A nanobody against a bacterial DUF6998 domain-containing protein

Target sequence: MLSFEQIKRLYEEYIQIVHLEVEQFGCKATEVRHLIGRLGEFYCALKTEGTLSHRTNQHGFDVIGKDERKISVKTTAQKSGFITINPKTLDIADDLMILQFSDFEFEIIYYGPIKDVIGDSRTWEGKYELDLSKAKRLNK

Starting nanobody sequence: QVQLQESGGGLVQAGGSLRLSCVASGRNFLVYEDVWFRQAPGKERKFVAAIKVSKTNYAESVKGRFTISRDNAKNTVHLQMNSLKPEDTAVYYCHSEDKLFGTEYWGKGTQVTVSS

Predicted starting complex, target first:
Amino acid sequence: MLSFEQIKRLYEEYIQIVHLEVEQFGCKATEVRHLIGRLGEFYCALKTEGTLSHRTNQHGFDVIGKDERKISVKTTAQKSGFITINPKTLDIADDLMILQFSDFEFEIIYYGPIKDVIGDSRTWEGKYELDLSKAKRLNK
Amino acid sequence: QVQLQESGGGLVQAGGSLRLSCVASGRNFLVYEDVWFRQAPGKERKFVAAIKVSKTNYAESVKGRFTISRDNAKNTVHLQMNSLKPEDTAVYYCHSEDKLFGTEYWGKGTQVTVSS
């Protein structure tokens, strides 16, 4: 299990790689999406003083907060649009953190109970779609 | 631990120029915002200029005269001060803020004196 200082070090290394690919090699942020996603999981763990889920391919949650709440982390580099929530996440995660990545920083669009956003999500092909604008309004 | 060391202060005539440097060790420029503040005798410490990754911001009183820049390879933040006025006389402080946690670090300051 990674320590707070190890997660902080990983955050610093991953953000440098993202900067290299985007600024020096000309990649779009959307093309390094997996790196930004992992960076967001580090950010969530650091901000909540939590721990990372043991397996990176585990669906449902990514971070365990210090209050032992299971947090699902969703990241986006887009300024508008929606995120998708798998219904199985509702059975596994307690909280949702939606992070927007811009100018090498994250903004928390929503952090709170995942069940509190489902009523404001549309359903499409067996999944929930939550607009970023609605998520931001629900974050209070 | 972030450590900040300023240099480049001194005495200069009005209309002249100075370049301040702040060597910042132990931090990642992508995580930190670097700021110059100044404090004239008997007055509050005031914002001068800030740089974060690619964005800069300036106090209105220095816009067009001062330029903040960063050399990431040397871990150095610069403040180029042109068209100096006596009212620019102050101790100039380098400041760095951790954007993850809001932790602030301060240098010890460097004196700038602009004579008439």

The site on the target combines a helical surface, including Phe4, Lys8, Tyr11, Ile15, His19, Tyr43 and Leu46, with a loop and strand carrying Asp103, Phe104 and Glu105. The nanobody's CDR1 and CDR3 lie against the helices, while CDR2 meets the loop and strand. Numbering is sequential along each chain, not by an antibody scheme. All structures and outcomes here come from computation, not experiment.

Each candidate modifies the baseline, the best design so far. The first makes the change L30I in CDR1, where the binder's Leu30 rests on the target's Ile15, Gln16 and His19. The predicted outcome for binding is essentially no change, and the baseline stays. Ile30 meets the same residues, probably because it has similar size and hydrophobicity.

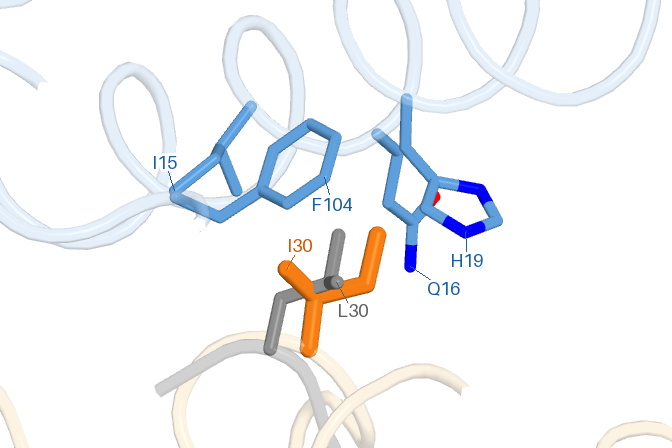
L30I beside target Ile15, Gln16, His19 and Phe104, with the old side chain gray, the new one orange and target residues blue. Dashes in these pictures mark polar contacts in a single prediction; some don't hold up in repeat predictions, and the text doesn't count them.

The next candidate pairs F29L in CDR1 with K99H in CDR3. The binder's Phe29 lies against target His19, and Lys99 grazes target Glu105. The modelled interaction loses strength against the baseline, and the binder cannot be placed reliably. Losing either an aromatic ring or a positive charge could be responsible.

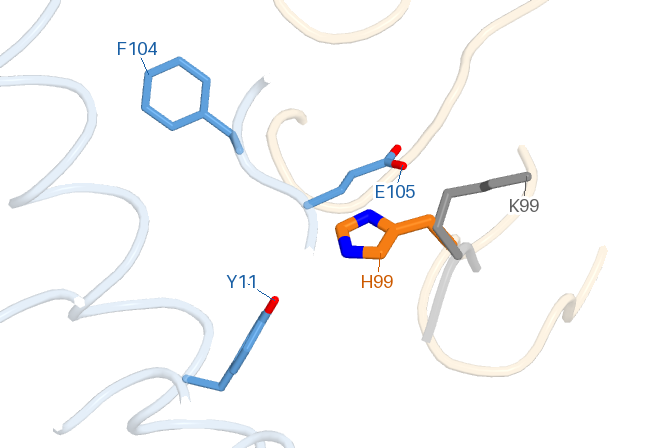
K99H with target Tyr11, Phe104 and Glu105.

F29G removes the same ring beside His19, while L100A shortens a CDR3 leucine that packs against target Tyr11 and Tyr43 and hydrogen-bonds through its backbone to target Lys47. This variant is predicted to bind far worse than the baseline, with no dependable arrangement. Both changes strip away nonpolar surface, and their shares cannot be separated.

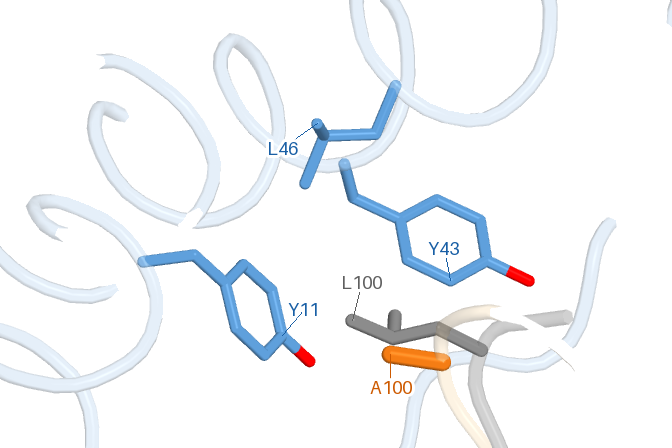
L100A, laid onto the earlier design's pose, with target Tyr11, Tyr43 and Leu46.

In CDR3, the binder's Phe101 sits against target Phe4 and Leu46. Should F101I be made, recognition is expected to improve, and this candidate becomes the baseline. Ile101 keeps Phe4 but trades Leu46 for Lys8, so a compact, branched side chain may fit better here. The gain comes even though the binder's Asp98 now approaches the like charge of target Glu12.

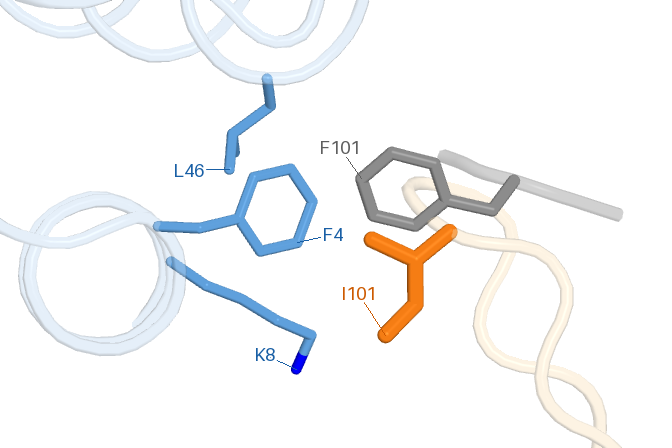
F101I with target Phe4, Lys8 and Leu46.

N28Y and D98G are then made together. The binder's Asn28, in CDR1, touches target Glu12 and Gln16 and hydrogen-bonds to the Glu12 backbone, while Asp98 forms a salt bridge with target Lys8. The computed outcome is a steep decline, leaving the binder's position uncertain. Glycine removes the repulsion from Glu12 but also the salt bridge, and tyrosine may be too bulky to stand in for asparagine.

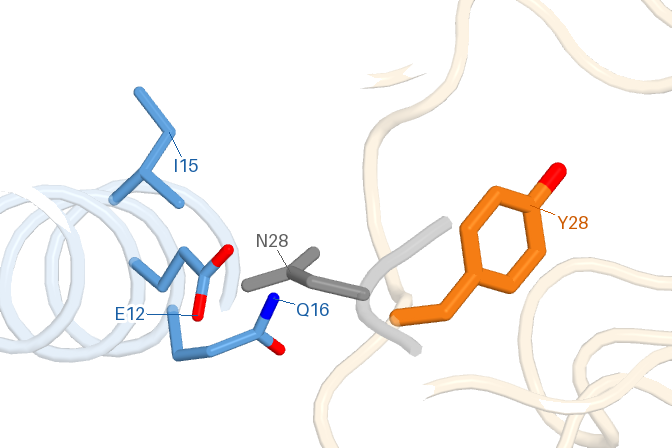
N28Y with target Glu12, Ile15 and Gln16.

L30E puts a carboxylate in place of the leucine covering target Ile15, Gln16 and His19. The predicted interaction is much weaker than the baseline's, and no convincing complex emerges. Burying a charge against Ile15 probably costs hydration without offering a partner in return.

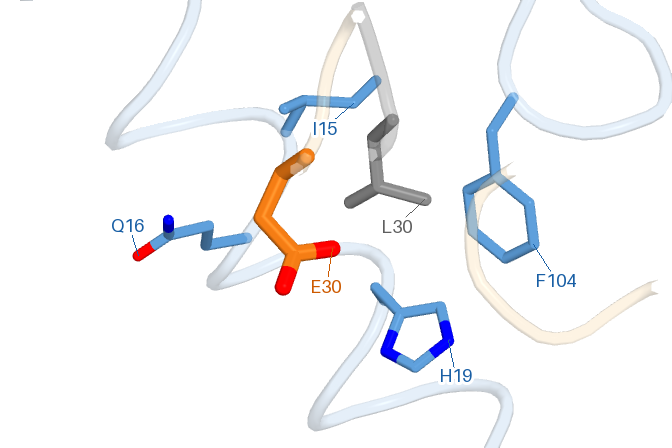
L30E with target Ile15, Gln16, His19 and Phe104.

Another candidate combines Y32N in CDR1 with E97L in CDR3. The binder's Tyr32 only brushes target Lys8 and Glu12, and Glu97 makes no lasting contact. The variant is predicted to bind better, and both changes join the baseline. Neither new residue touches the target consistently, so the contacts do not explain the gain. An effect on loop shape is one possibility.

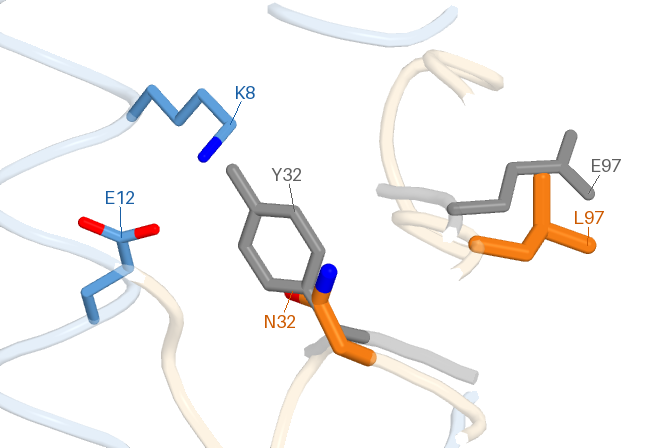
Y32N and E97L with target Lys8 and Glu12.

L30I returns, now with I101L, exchanging isomers at the binder positions facing target Ile15, Gln16 and His19 and target Phe4 and Lys8, respectively. Recognition is expected to deteriorate sharply, and the placement becomes unreliable. Since L30I was tolerated before, suspicion falls on the altered branching at position 101, but the baseline has since changed and I101L is not tested alone.

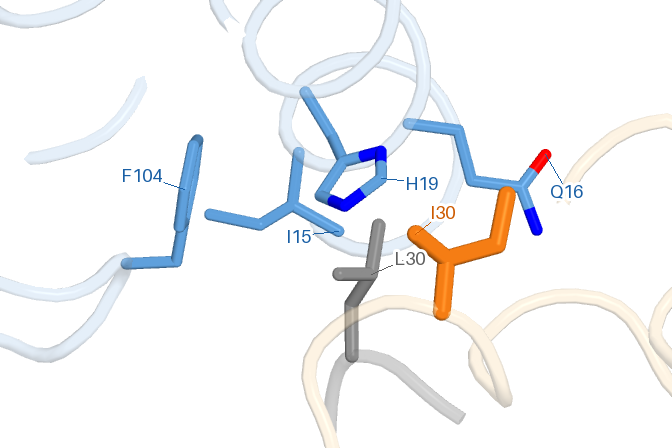
L30I with target Ile15, Gln16, His19 and Phe104.

F29W is next, accompanied by K52R and T56I in CDR2. In the current baseline, the binder's Phe29 and Thr56 have no persistent contact, while Lys52 packs against target Glu105 and forms a salt bridge with it. The predicted outcome is an improvement, and all three changes are carried forward.

Trp29 reaches target His19. Arg52 keeps the Glu105 interactions and adds a hydrogen bond to the backbone of target Phe104, while Ile56 makes no steady contact. Elsewhere, the binder's Ser54 gains a hydrogen bond to Asp103 and Lys99 a salt bridge to Glu105, although Lys55 loses its bridge to Asp103. The larger ring and arginine's extra hydrogen-bond donors are both plausible contributors.

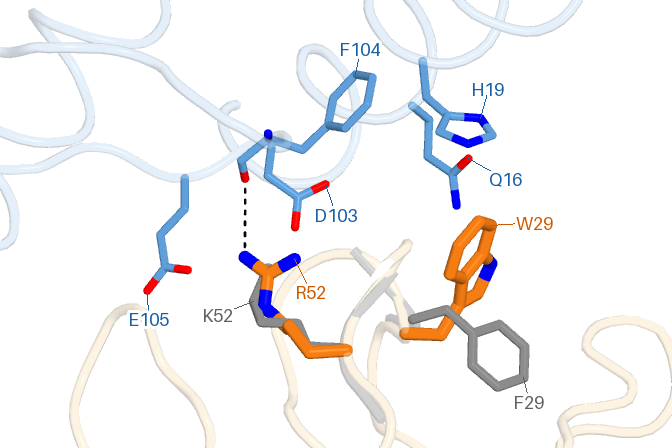
K52R and F29W with target Gln16, His19, Asp103, Phe104 and Glu105.

V31N and L100M alter two nonpolar binder residues that share target Tyr11. Leu100 by now also touches target Lys8, Tyr43 and Leu46, and retains its backbone bond to Lys47. The modelled interaction loses a great deal of strength, with no well-defined binding mode. A polar amide may suit Tyr11 poorly, or flexible methionine may fill leucine's place less snugly.

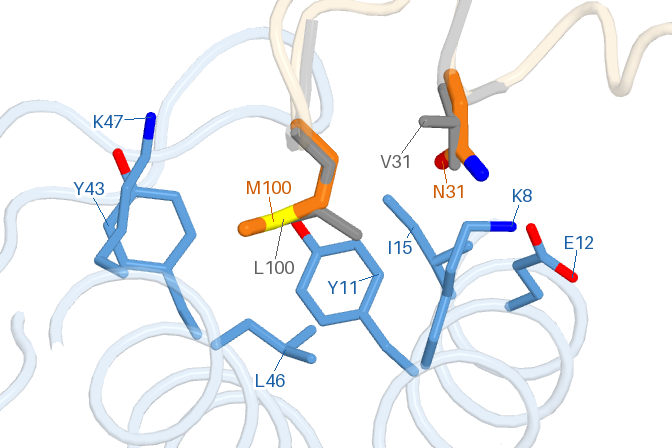
L100M and V31N with target Lys8, Tyr11, Glu12, Ile15, Tyr43, Leu46 and Lys47.

L100W alone enlarges that same leucine amid target Lys8, Tyr11, Tyr43 and Leu46. The variant is predicted to bind far worse than the baseline and finds no trustworthy position. Tryptophan is also hydrophobic, so the likely problem is shape, with the rigid indole fitting poorly among these side chains.

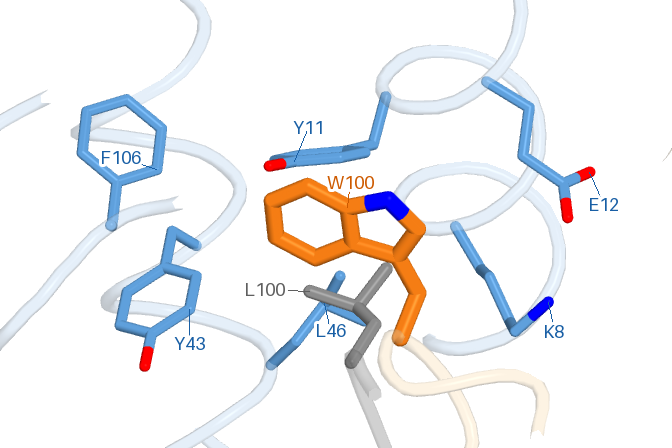
L100W, laid onto the earlier design's pose, with target Lys8, Tyr11, Glu12, Tyr43, Leu46 and Phe106.

A further candidate carries N28S, L30F and L100P. The binder's Asn28 now simply rests on target Glu12, and the two leucines occupy their patches around Ile15 and Tyr11. Recognition is expected to deteriorate greatly, and the complex is poorly defined. Proline restricts the backbone and lacks an amide hydrogen, while phenylalanine may crowd Ile15, but no single change can be blamed.

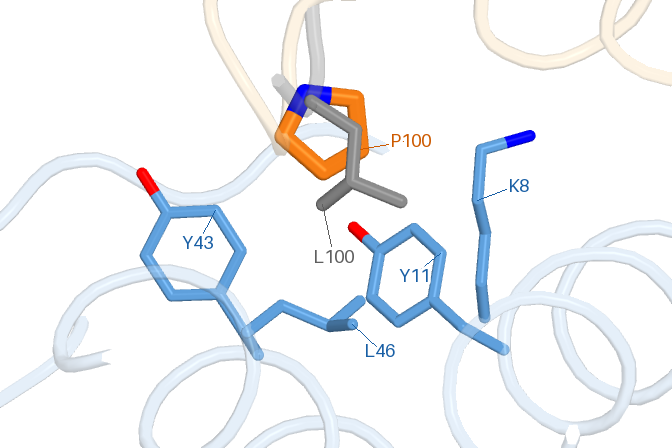
L100P with target Lys8, Tyr11, Tyr43 and Leu46.

L30K brings a positive charge to the binder position facing target Ile15, Gln16 and His19. The computed outcome is a large decline, again without a reliable placement. Taken with glutamate and isoleucine, this suggests that the patch prefers an aliphatic partner to a charge of either sign.

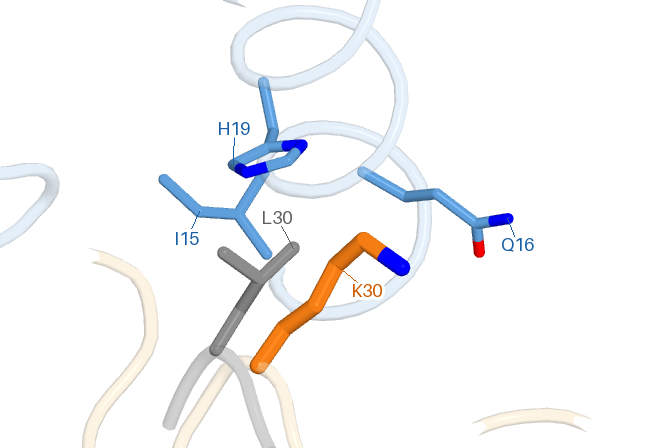
L30K with target Ile15, Gln16 and His19.

R52K and I101F restore two starting residues, alongside D98H. In the baseline, Arg52 engages target Phe104 and Glu105, Ile101 touches Phe4 and Lys8, and Asp98 pairs with Lys8. The predicted interaction loses strength.

Lys52 holds Glu105 but lacks the bond to the Phe104 backbone, His98 merely skims Glu12, and the binder's Lys99 touches Glu105 without its salt bridge. Phe101 adds Leu46, Val31 gains Ile15, and Ser54 makes a backbone hydrogen bond to Asp103. These gains seem not to repay the lost polar interactions, although phenylalanine was also the less favored residue earlier.

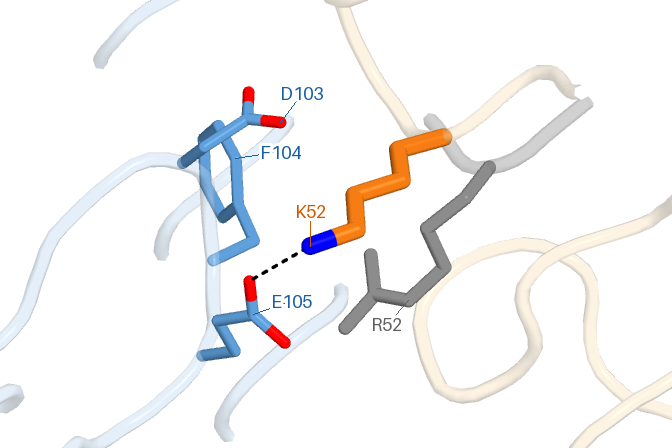
R52K with target Asp103, Phe104 and Glu105.

W29H and V53E replace the binder's tryptophan against target His19 and its CDR2 valine against target Phe104. This variant is predicted to bind far worse than the baseline, and its position is unresolved. Histidine offers less ring surface, and glutamate would put a charge beside a phenyl ring and near acidic Asp103 and Glu105. Either could account for the loss.

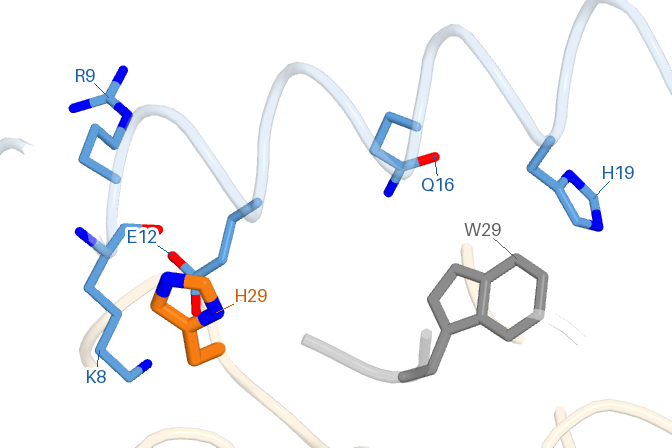
W29H, laid onto the earlier design's pose, with target Lys8, Arg9, Glu12, Gln16 and His19.

The best design overall carries F29W, Y32N, K52R, T56I, E97L and F101I. It is predicted to bind far better than the starting nanobody, with moderate confidence in the modelled interface.

Final sequence: QVQLQESGGGLVQAGGSLRLSCVASGRNWLVNEDVWFRQAPGKERKFVAAIRVSKINYAESVKGRFTISRDNAKNTVHLQMNSLKPEDTAVYYCHSLDKLIGTEYWGKGTQVTVSS

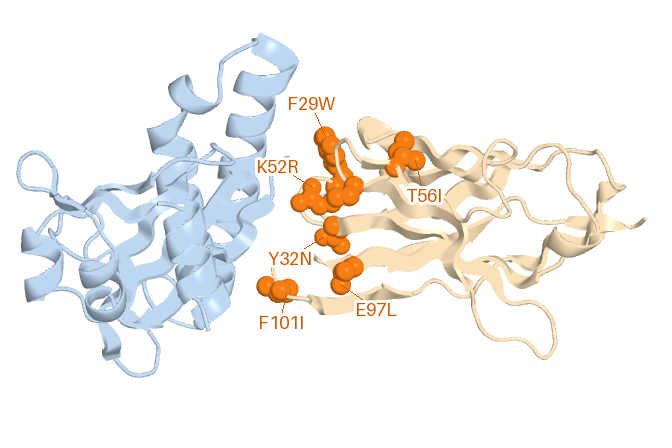
The final complex, with the target pale blue, the binder pale orange and side chains that differ from the start as orange spheres.

Against this target, the predictions favor medium-sized aliphatic side chains on the helical surface: leucine, or possibly isoleucine, at binder position 30 over Ile15, leucine at 100 among Tyr11, Tyr43 and Leu46, and isoleucine at 101 beside Phe4. They argue most directly against a charge at 30 and against tryptophan at 100.

On evidence from combined changes, they also favor a large aromatic at 29 against His19 and keeping the valines at 31 and 53 against Tyr11 and Phe104. Around this packing, the preferred design matches charges, with the binder's Asp98 facing target Lys8, and Arg52 and Lys99 facing target Glu105. Making the nonpolar contacts polar, or giving up these salt bridges, is best avoided.